An exposed protein loop is an awkward thing to bind. It interleaves apolar side chains with charges and backbone groups that are well served by water, so a partner must cover the former without stranding the latter. Here the problem is posed by a loop-rich site near the N-terminus of a bacterial cupin type-2 domain-containing protein. Every structure and outcome below is computed rather than measured, and the predicted effects on binding may be mistaken.

Target sequence: MKKINENEVPAKFGTWGSRYLFNEPDFSAGSAELIPGKEIAEHMHDDEKEFFYFIKGTPLFKACGKEYRVSEGDAFLVEEGESHALINDTNGVIKINFVKMKIK

Starting design, a helical minibinder of 63 residues: GPLDKEALAAAFKKAIAANDDRKMEKILELVYKVAIETGSKEIEEFFDYLFDLAKEYVAAKRQ

Predicted structure:
């Protein structure tokens, strides 16, 4: 059994970004925060599924040519090759949990 | 498009020396964006290199 607290892991961009809590051969899992005005640009992964769970805030989520105004507690499963982006166009910090499932 | 890693590394180290957290953050954001948009392992590794430099400096500074 492995245990970690997110405060032990620095965010990718210092004041914001992802924190990878576990990075295993078959999956990665963590949390991420986006401060107001920041985004994770549109991208896709041919070899991964990605689970998103929205803990805090109501950002804009774009996937497969559609836009979603996120409600807290929303979850998305992004399949291999599906394009997606996350935009914090709100005035607050948004927070998510994510799992990347590495498929070969 | 080609990313000028040498120029960005030099600018990043200069930002570290100047204690310019905002500039460090902007460079990390740019490199990460290019890495995810291109799927480039080379650029992802360059991000990890810069991130490791930042972690070492921030750890020393906060002690």
């Amino acid at each position: 059994m492995k245990k970690i607290n997110e405060n032990e892991v620095p965010a990718k961009f210092g004041t914001w970004g992802s924190r990878y809590l576990f990075n295993e051969p078959d999956f990665s899992a963590g949390s991420a925060e986006l401060i107001p005005g920041k985004e994770i640009a549109e991208h896709m992964h041919d070899d991964e599924k990605e689970f998103f769970y929205f803990i805090k805030g109501t950002p804009l989520f774009k996937a497969c040519g559609k836009e979603y105004r996120v409600s807290e507690g929303d979850a998305f499963l992004v399949e291999e090759g599906e394009s997606h982006a996350l935009i914090n166009d709100t005035n607050g910090v948004i927070k998510i949990n994510f799992v990347k499932m590495k498929i070969k | 498009g080609p990313l000028d890693k040498e120029a960005l590394a030099a600018a990043f180290k200069k930002a570290i020396a100047a204690n310019d957290d905002r500039k460090m953050e902007k460079i990390l954001e740019l490199v990460y964006k290019v890495a995810i948009e291109t799927g480039s392992k080379e650029i992802e590794e360059f991000f990890d290199y810069l991130f490791d430099l930042a972690k070492e400096y921030v750890a020393a500074k906060r002690q």

All edits are in the binder. Each variant is made from, and compared with, the best design so far, called the current lead.

## Variant 1: positions 24 and 58

Met24 to Ile in helix 2 accompanies Val58 to Ile in helix 3. Neither original residue touches the target steadily. The variant is predicted to bind more tightly and becomes the current lead. Neither isoleucine makes a steady contact either, so the interface offers no explanation.

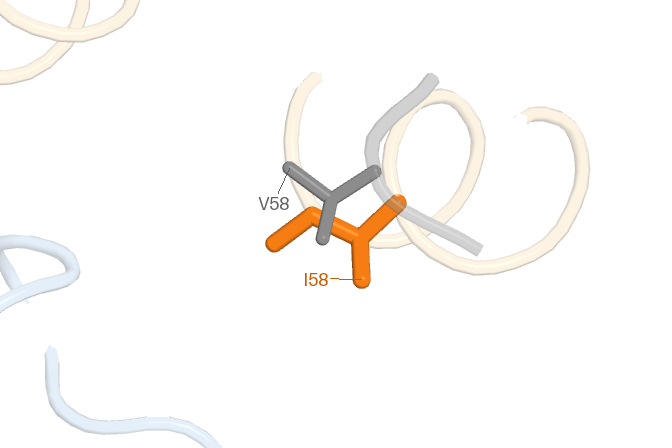
Val58 to Ile, with the old side chain gray and the new one orange; target residues, blue in these close-ups, are too distant to appear. Each close-up shows one of several predicted models, with close polar atoms joined by dashes; only those that persist from model to model count as bonds in the text.

## Variant 2: positions 28 and 47

Leu28 to Thr and Phe47 to Met alter two neighbors of target Phe13, the second of which also touches target Lys12. Predicted affinity falls sharply, and the edits are dropped. No reliable binding arrangement emerges. A smaller, polar threonine and a flexible methionine may enclose the target's ring poorly.

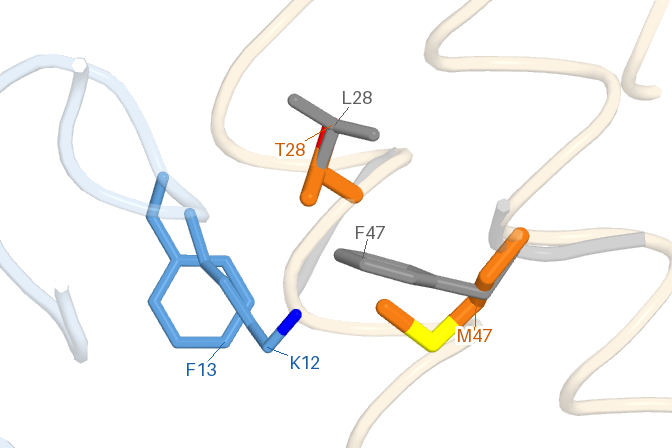
Leu28 to Thr and Phe47 to Met, overlaid on the earlier pose, with target Lys12 and Phe13.

## Variant 3: positions 25 and 36

The edits, both in helix 2, are Glu25 to Leu and Ile36 to Met. Glu25 touches target Phe13 and hydrogen-bonds to the side chain and backbone of target Thr15, while Ile36 lies against target Ala41 and His43. The variant is predicted to bind far more weakly and is discarded. Its placement is uncertain. Leucine's side chain cannot hydrogen-bond, a plausible cause, although the methionine may contribute.

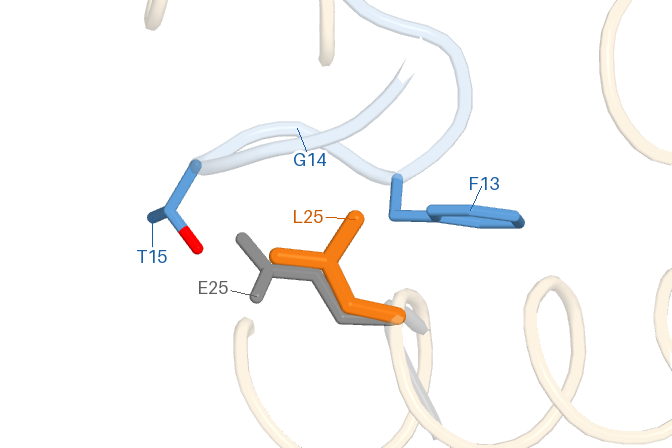
Glu25 to Leu, overlaid on the earlier pose, with target Phe13, Gly14 and Thr15.

## Variant 4: positions 28 and 51

Leu28 to Glu changes a contact with target Phe13, and Phe51 to Ile replaces the helix 3 ring that spans target Pro10, Ala11 and Lys12. The pair is predicted to diminish binding greatly, so the current lead stands. The binder finds no convincing position. Burying a carboxylate is probably costly, and branched isoleucine lacks a ring's broad face.

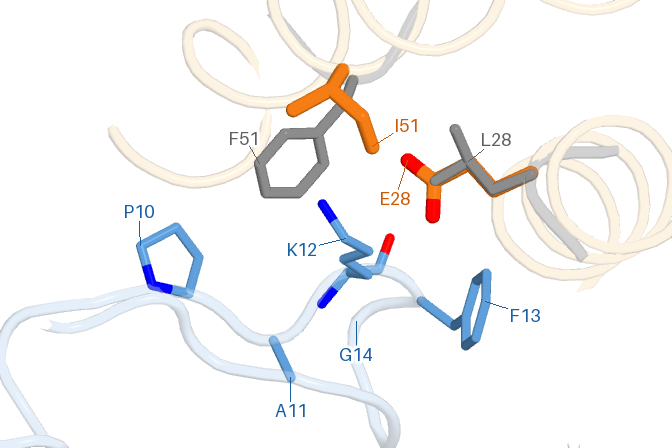
Phe51 to Ile and Leu28 to Glu, overlaid on the earlier pose, with target Pro10 through Gly14.

## Variant 5: positions 28 and 29

Leu28 to Met, beside target Phe13, is paired with Glu29 to Trp. Glu29 touches target Phe13 and Trp16, hydrogen-bonds to the latter and forms a salt bridge with target Lys38. By the score this variant is far inferior, and it is set aside. No dependable complex is modelled. Methionine preserves apolar character, which makes the exchange of a well-partnered carboxylate for a bulky indole the likelier, though unproven, cause.

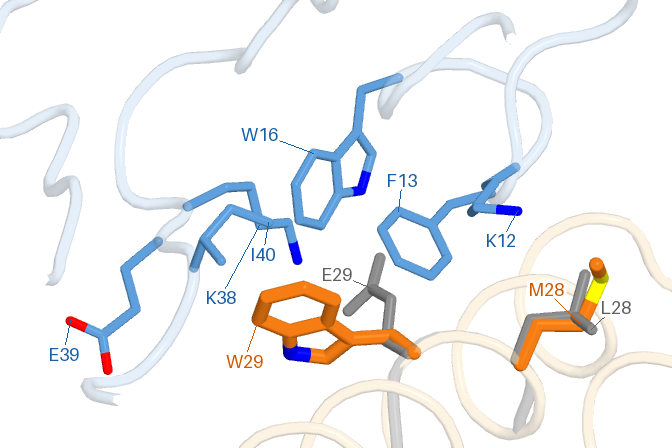
Glu29 to Trp and Leu28 to Met, overlaid on the earlier pose, with target Phe13, Trp16 and Lys38.

## Variant 6: positions 28 and 32

Leu28 to Ile and Tyr32 to Trp change residues one helical turn apart. Both touch target Phe13, and Tyr32 also reaches target Lys12. Predicted affinity falls steeply, and neither edit is kept. The binding geometry becomes uncertain. Since both replacements are hydrophobic, shape may matter as much as apolar character here.

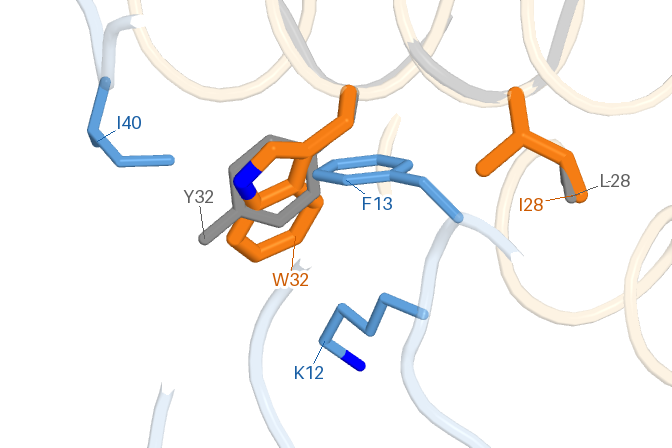
Tyr32 to Trp and Leu28 to Ile, overlaid on the earlier pose, with target Lys12, Phe13 and Ile40.

## Variant 7: positions 47 and 51

Phe47 to Leu and Phe51 to Tyr alter two helix 3 rings that together cover target Pro10 through Phe13. The variant is predicted to bind more weakly and is not retained.

Tyr51 hydrogen-bonds to the backbone of target Pro10 and still touches target Lys12, but Leu47 has no steady partner. Binder Tyr32 also loses target Lys12, and binder Lys33 and Glu37 lose target Ala41. The new hydrogen bond apparently cannot offset the lost packing.

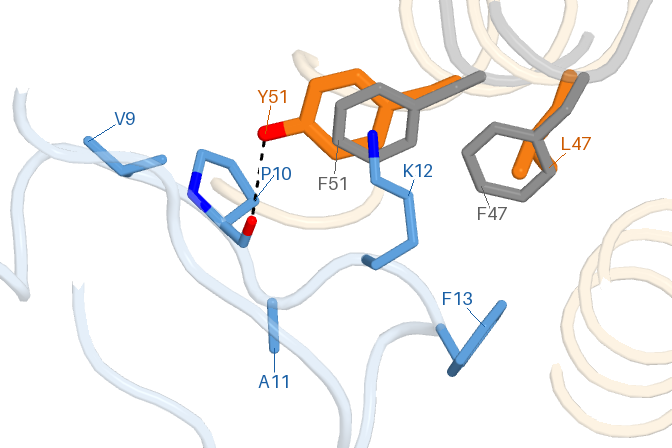
Phe51 to Tyr and Phe47 to Leu, with target Val9 through Phe13.

## Variant 8: positions 32 and 36

Tyr32 to Trp returns, now with Ile36 to Tyr. The original residues rest on target Lys12 and Phe13, and on target Ala41 and His43, respectively. This combination is predicted to diminish binding severely, leaving the current lead in place. It yields no trustworthy pose. Both side chains grow, so crowding is plausible, and Trp32 has now featured in two large losses.

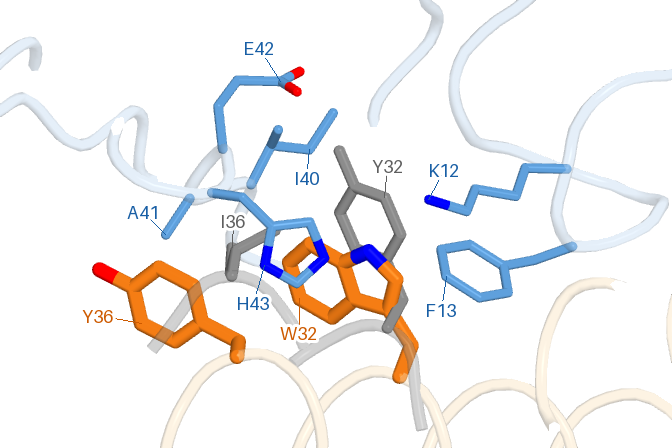
Tyr32 to Trp and Ile36 to Tyr, overlaid on the earlier pose, with target Lys12, Phe13, Ala41 and His43.

## Variant 9: positions 54 and 55

In helix 3, Ala54 to Gln joins Lys55 to Tyr. Ala54 has no steady target contact, whereas Lys55 touches target Pro10. Predicted affinity rises, and this variant becomes the current lead.

Both new residues lie against target Pro10, and the binder shifts. Binder Tyr32 gains a hydrogen bond to target Lys12. Binder Glu25 gives up target Phe13 and the Thr15 backbone, but gains contact with target Trp16 and a salt bridge to target Lys38. Binder Lys33 leaves target Ala41. Aromatic rings pack well on proline, which may favor Tyr55, but neither edit can be separated from the other or from the shift.

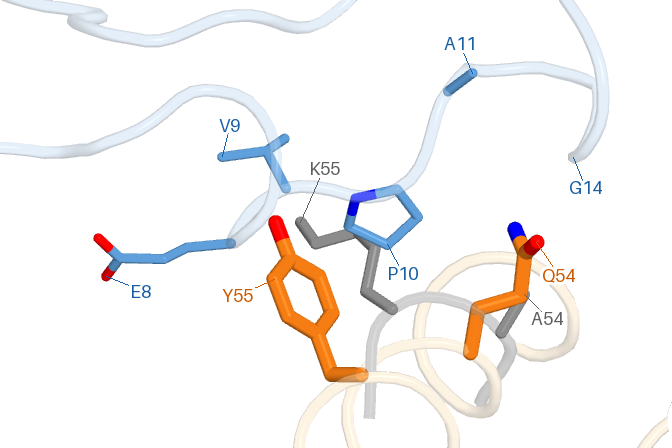
Lys55 to Tyr and Ala54 to Gln, with the old binder overlaid on the new pose, near target Glu8 through Ala11.

## Variant 10: positions 21 and 25

Asp21 to Thr and Glu25 to Gln remove two negative charges from helix 2. Both original residues touch target Thr15, and Glu25 also hydrogen-bonds to it, contacts target Trp16 and pairs with target Lys38. The edits are predicted to boost binding and are carried forward.

Thr21 only grazes target Thr15. Gln25 keeps the hydrogen bond and the Trp16 contact but loses the salt bridge, which therefore appears dispensable. Neutral groups may be cheaper to withdraw from water here.

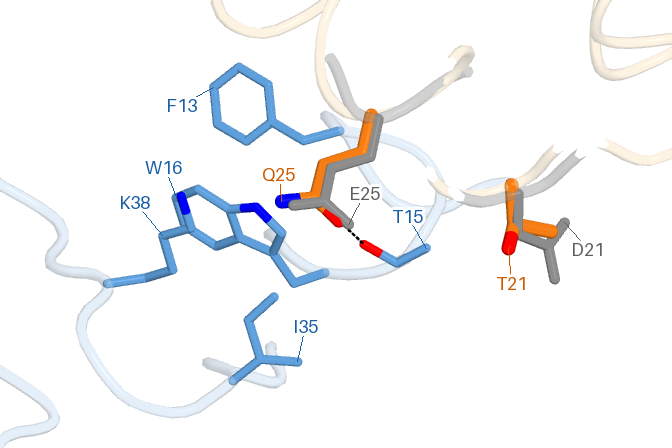
Glu25 to Gln and Asp21 to Thr, with target Thr15, Trp16 and Lys38.

## Variant 11: positions 29 and 54

Glu29 to His replaces a partner of target Phe13, Trp16 and Lys38, while Gln54 to His changes a contact with target Pro10. The variant is predicted to bind much more weakly and is abandoned. Its docking is unresolved. Histidine, like tryptophan before it, cannot supply a negative charge for target Lys38, although His54 may share responsibility.

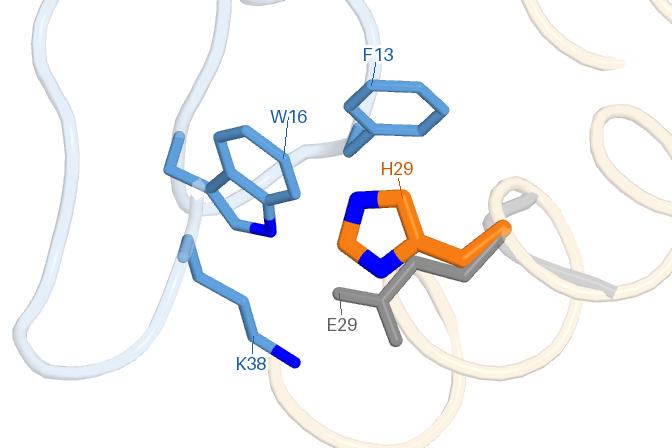
Glu29 to His, overlaid on the earlier pose, with target Phe13, Trp16 and Lys38.

## Variant 12: positions 16 and 18

Ile16 to Gln and Ala18 to Glu fall in helix 1, where neither residue has a steady target contact. The variant is superior by the score and takes over as the current lead. The new side chains also stay clear of the target, though binder Ile58 gains contact with target Val9. Any benefit is presumably indirect, and the contacts do not establish its origin.

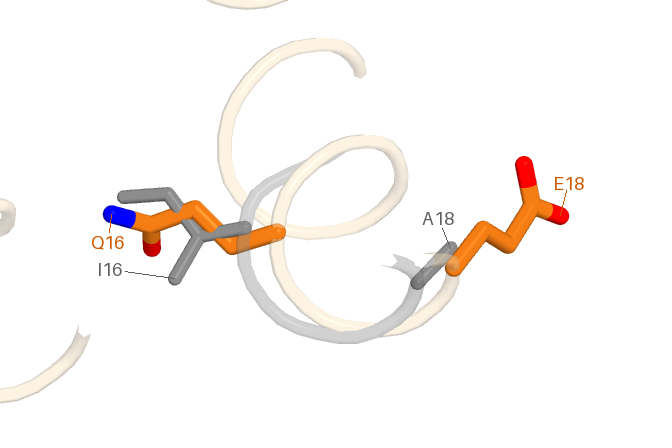
Ile16 to Gln and Ala18 to Glu, with no target residue near enough to draw.

## Variant 13: positions 51 and 58

Phe51 to Tyr is combined with Ile58 to Met. Phe51 now touches target Pro10 and Lys12, and Ile58 spans target Glu8, Val9 and Pro10. Predicted affinity is essentially unchanged, and the current lead is retained.

Tyr51 keeps both contacts and adds a hydrogen bond to the backbone of target Pro10, while Met58 loses target Glu8. Tyrosine thus seems tolerated, which points toward Leu47 as the liability in variant 7, although the surrounding design differs.

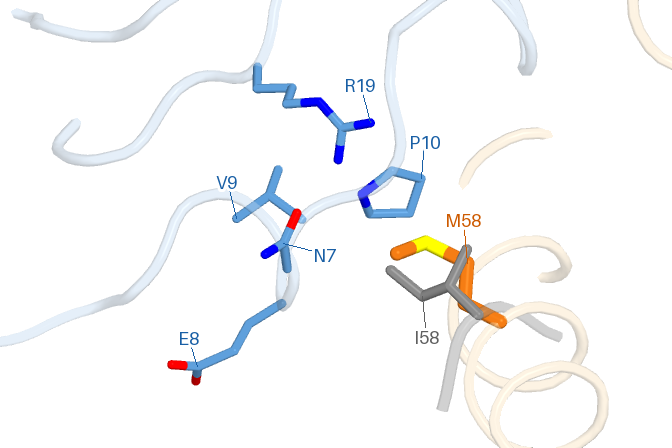
Ile58 to Met, with target Glu8, Val9 and Pro10.

## Variant 14: positions 26 and 51

Lys26 to Trp removes a positive charge close to target Lys38, and Phe51 to Ile replaces the ring on target Pro10 and Lys12. Predicted affinity falls a long way, and both edits are rejected. The complex cannot be modelled with confidence. Any relief of charge repulsion is apparently outweighed, perhaps by tryptophan's bulk or by the loss of the ring, as in variant 4.

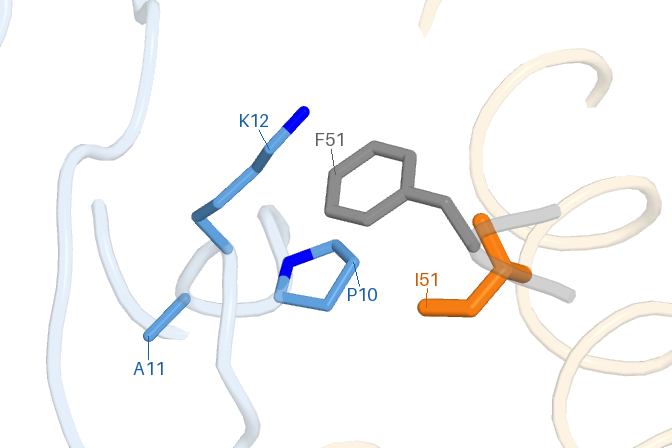
Phe51 to Ile, with target Pro10, Ala11 and Lys12.

## Variant 15: positions 25 and 55

Gln25 to Val replaces a residue that hydrogen-bonds to target Thr15 and touches target Trp16. Tyr55 to Phe removes the hydroxyl from a ring on target Pro10. A far inferior variant results, by the score, and it is not pursued. No binding mode is well defined. Valine, like leucine earlier, cannot maintain the hydrogen bond, which seems a likelier cause than the modest change at 55.

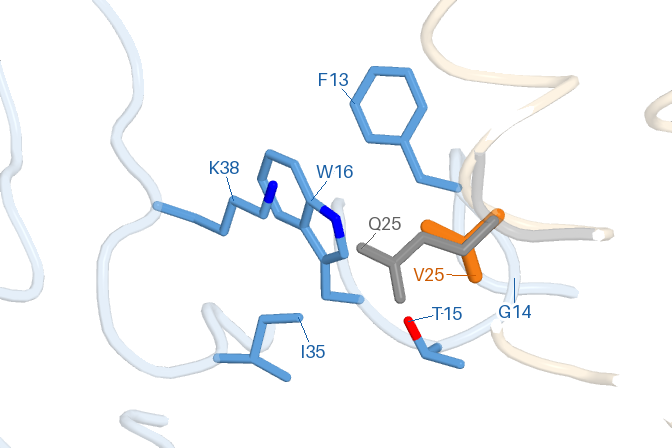
Gln25 to Val, overlaid on the earlier pose, with target Thr15, Trp16 and Lys38.

## Variant 16: positions 32 and 47

Tyr32 to Arg and Phe47 to Lys replace two rings that contact target Lys12 and Phe13, the tyrosine also hydrogen-bonding to that lysine. The edits are predicted to diminish binding markedly and are discarded. The binder's position is again in doubt. Two cations probably repel the target's lysine while covering its phenylalanine poorly.

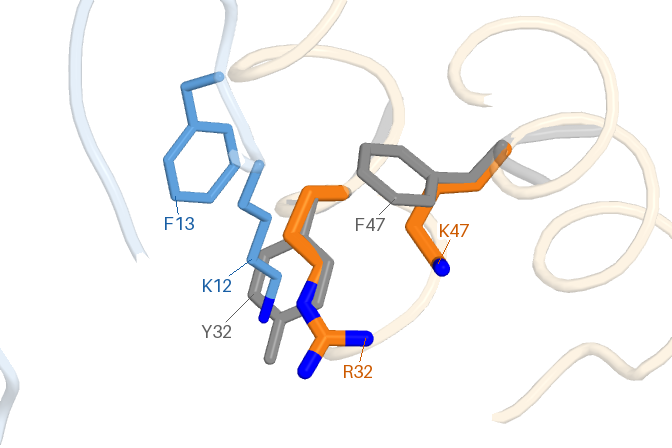
Tyr32 to Arg and Phe47 to Lys, overlaid on the earlier pose, with target Lys12 and Phe13.

## Variant 17: positions 21 and 28

Thr21 to Tyr enlarges a residue that only brushes target Thr15, and Leu28 to Glu places a charge by target Phe13. The variant is predicted to bind far more weakly, so the current lead remains. No credible pose is found. Every replacement of Leu28 accompanies a large loss, suggesting a close fit, though none is tested alone.

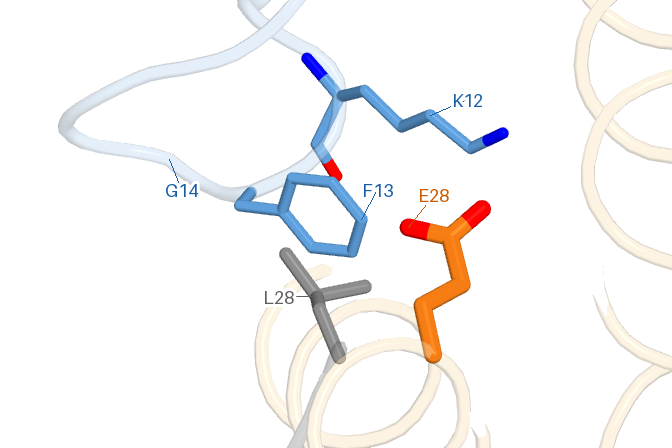
Leu28 to Glu, with target Lys12, Phe13 and Gly14.

## What the target asks of a binder

The best design overall is variant 12, which also carries the edits of variants 1, 9 and 10. It is predicted to bind far more tightly than the starting design, through a confidently modelled interface.

Final sequence: GPLDKEALAAAFKKAQAENDTRKIQKILELVYKVAIETGSKEIEEFFDYLFDLQYEYIAAKRQ

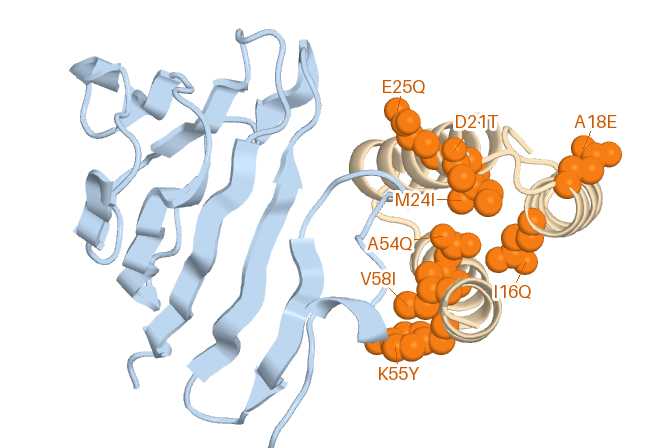
The final complex, with the target pale blue, the binder pale orange and side chains that differ from the start as orange spheres.

Because the edits come in pairs, preferences at single positions remain inferences. The predictions favor enclosing target Phe13 with binder Leu28, Tyr32 and Phe47, the two rings also lying along target Lys12. They favor an aromatic residue at binder position 51, either Phe or Tyr, with Gln54 and Tyr55 around target Pro10. Binder Ile58 extends this cover over target Glu8 and Val9, and binder Arg62 also touches that glutamate.

On the polar side, the predictions favor a hydrogen-bonding residue at binder position 25 for target Thr15, where neutral Gln suffices, and Glu at position 29 for target Trp16 and Lys38. They disfavor charges at binder positions 28, 32 and 47, aliphatic side chains at 25, the loss of the ring at 47 or 51, and rings in place of Glu29. Even conservative substitutions around target Phe13 are best treated with caution.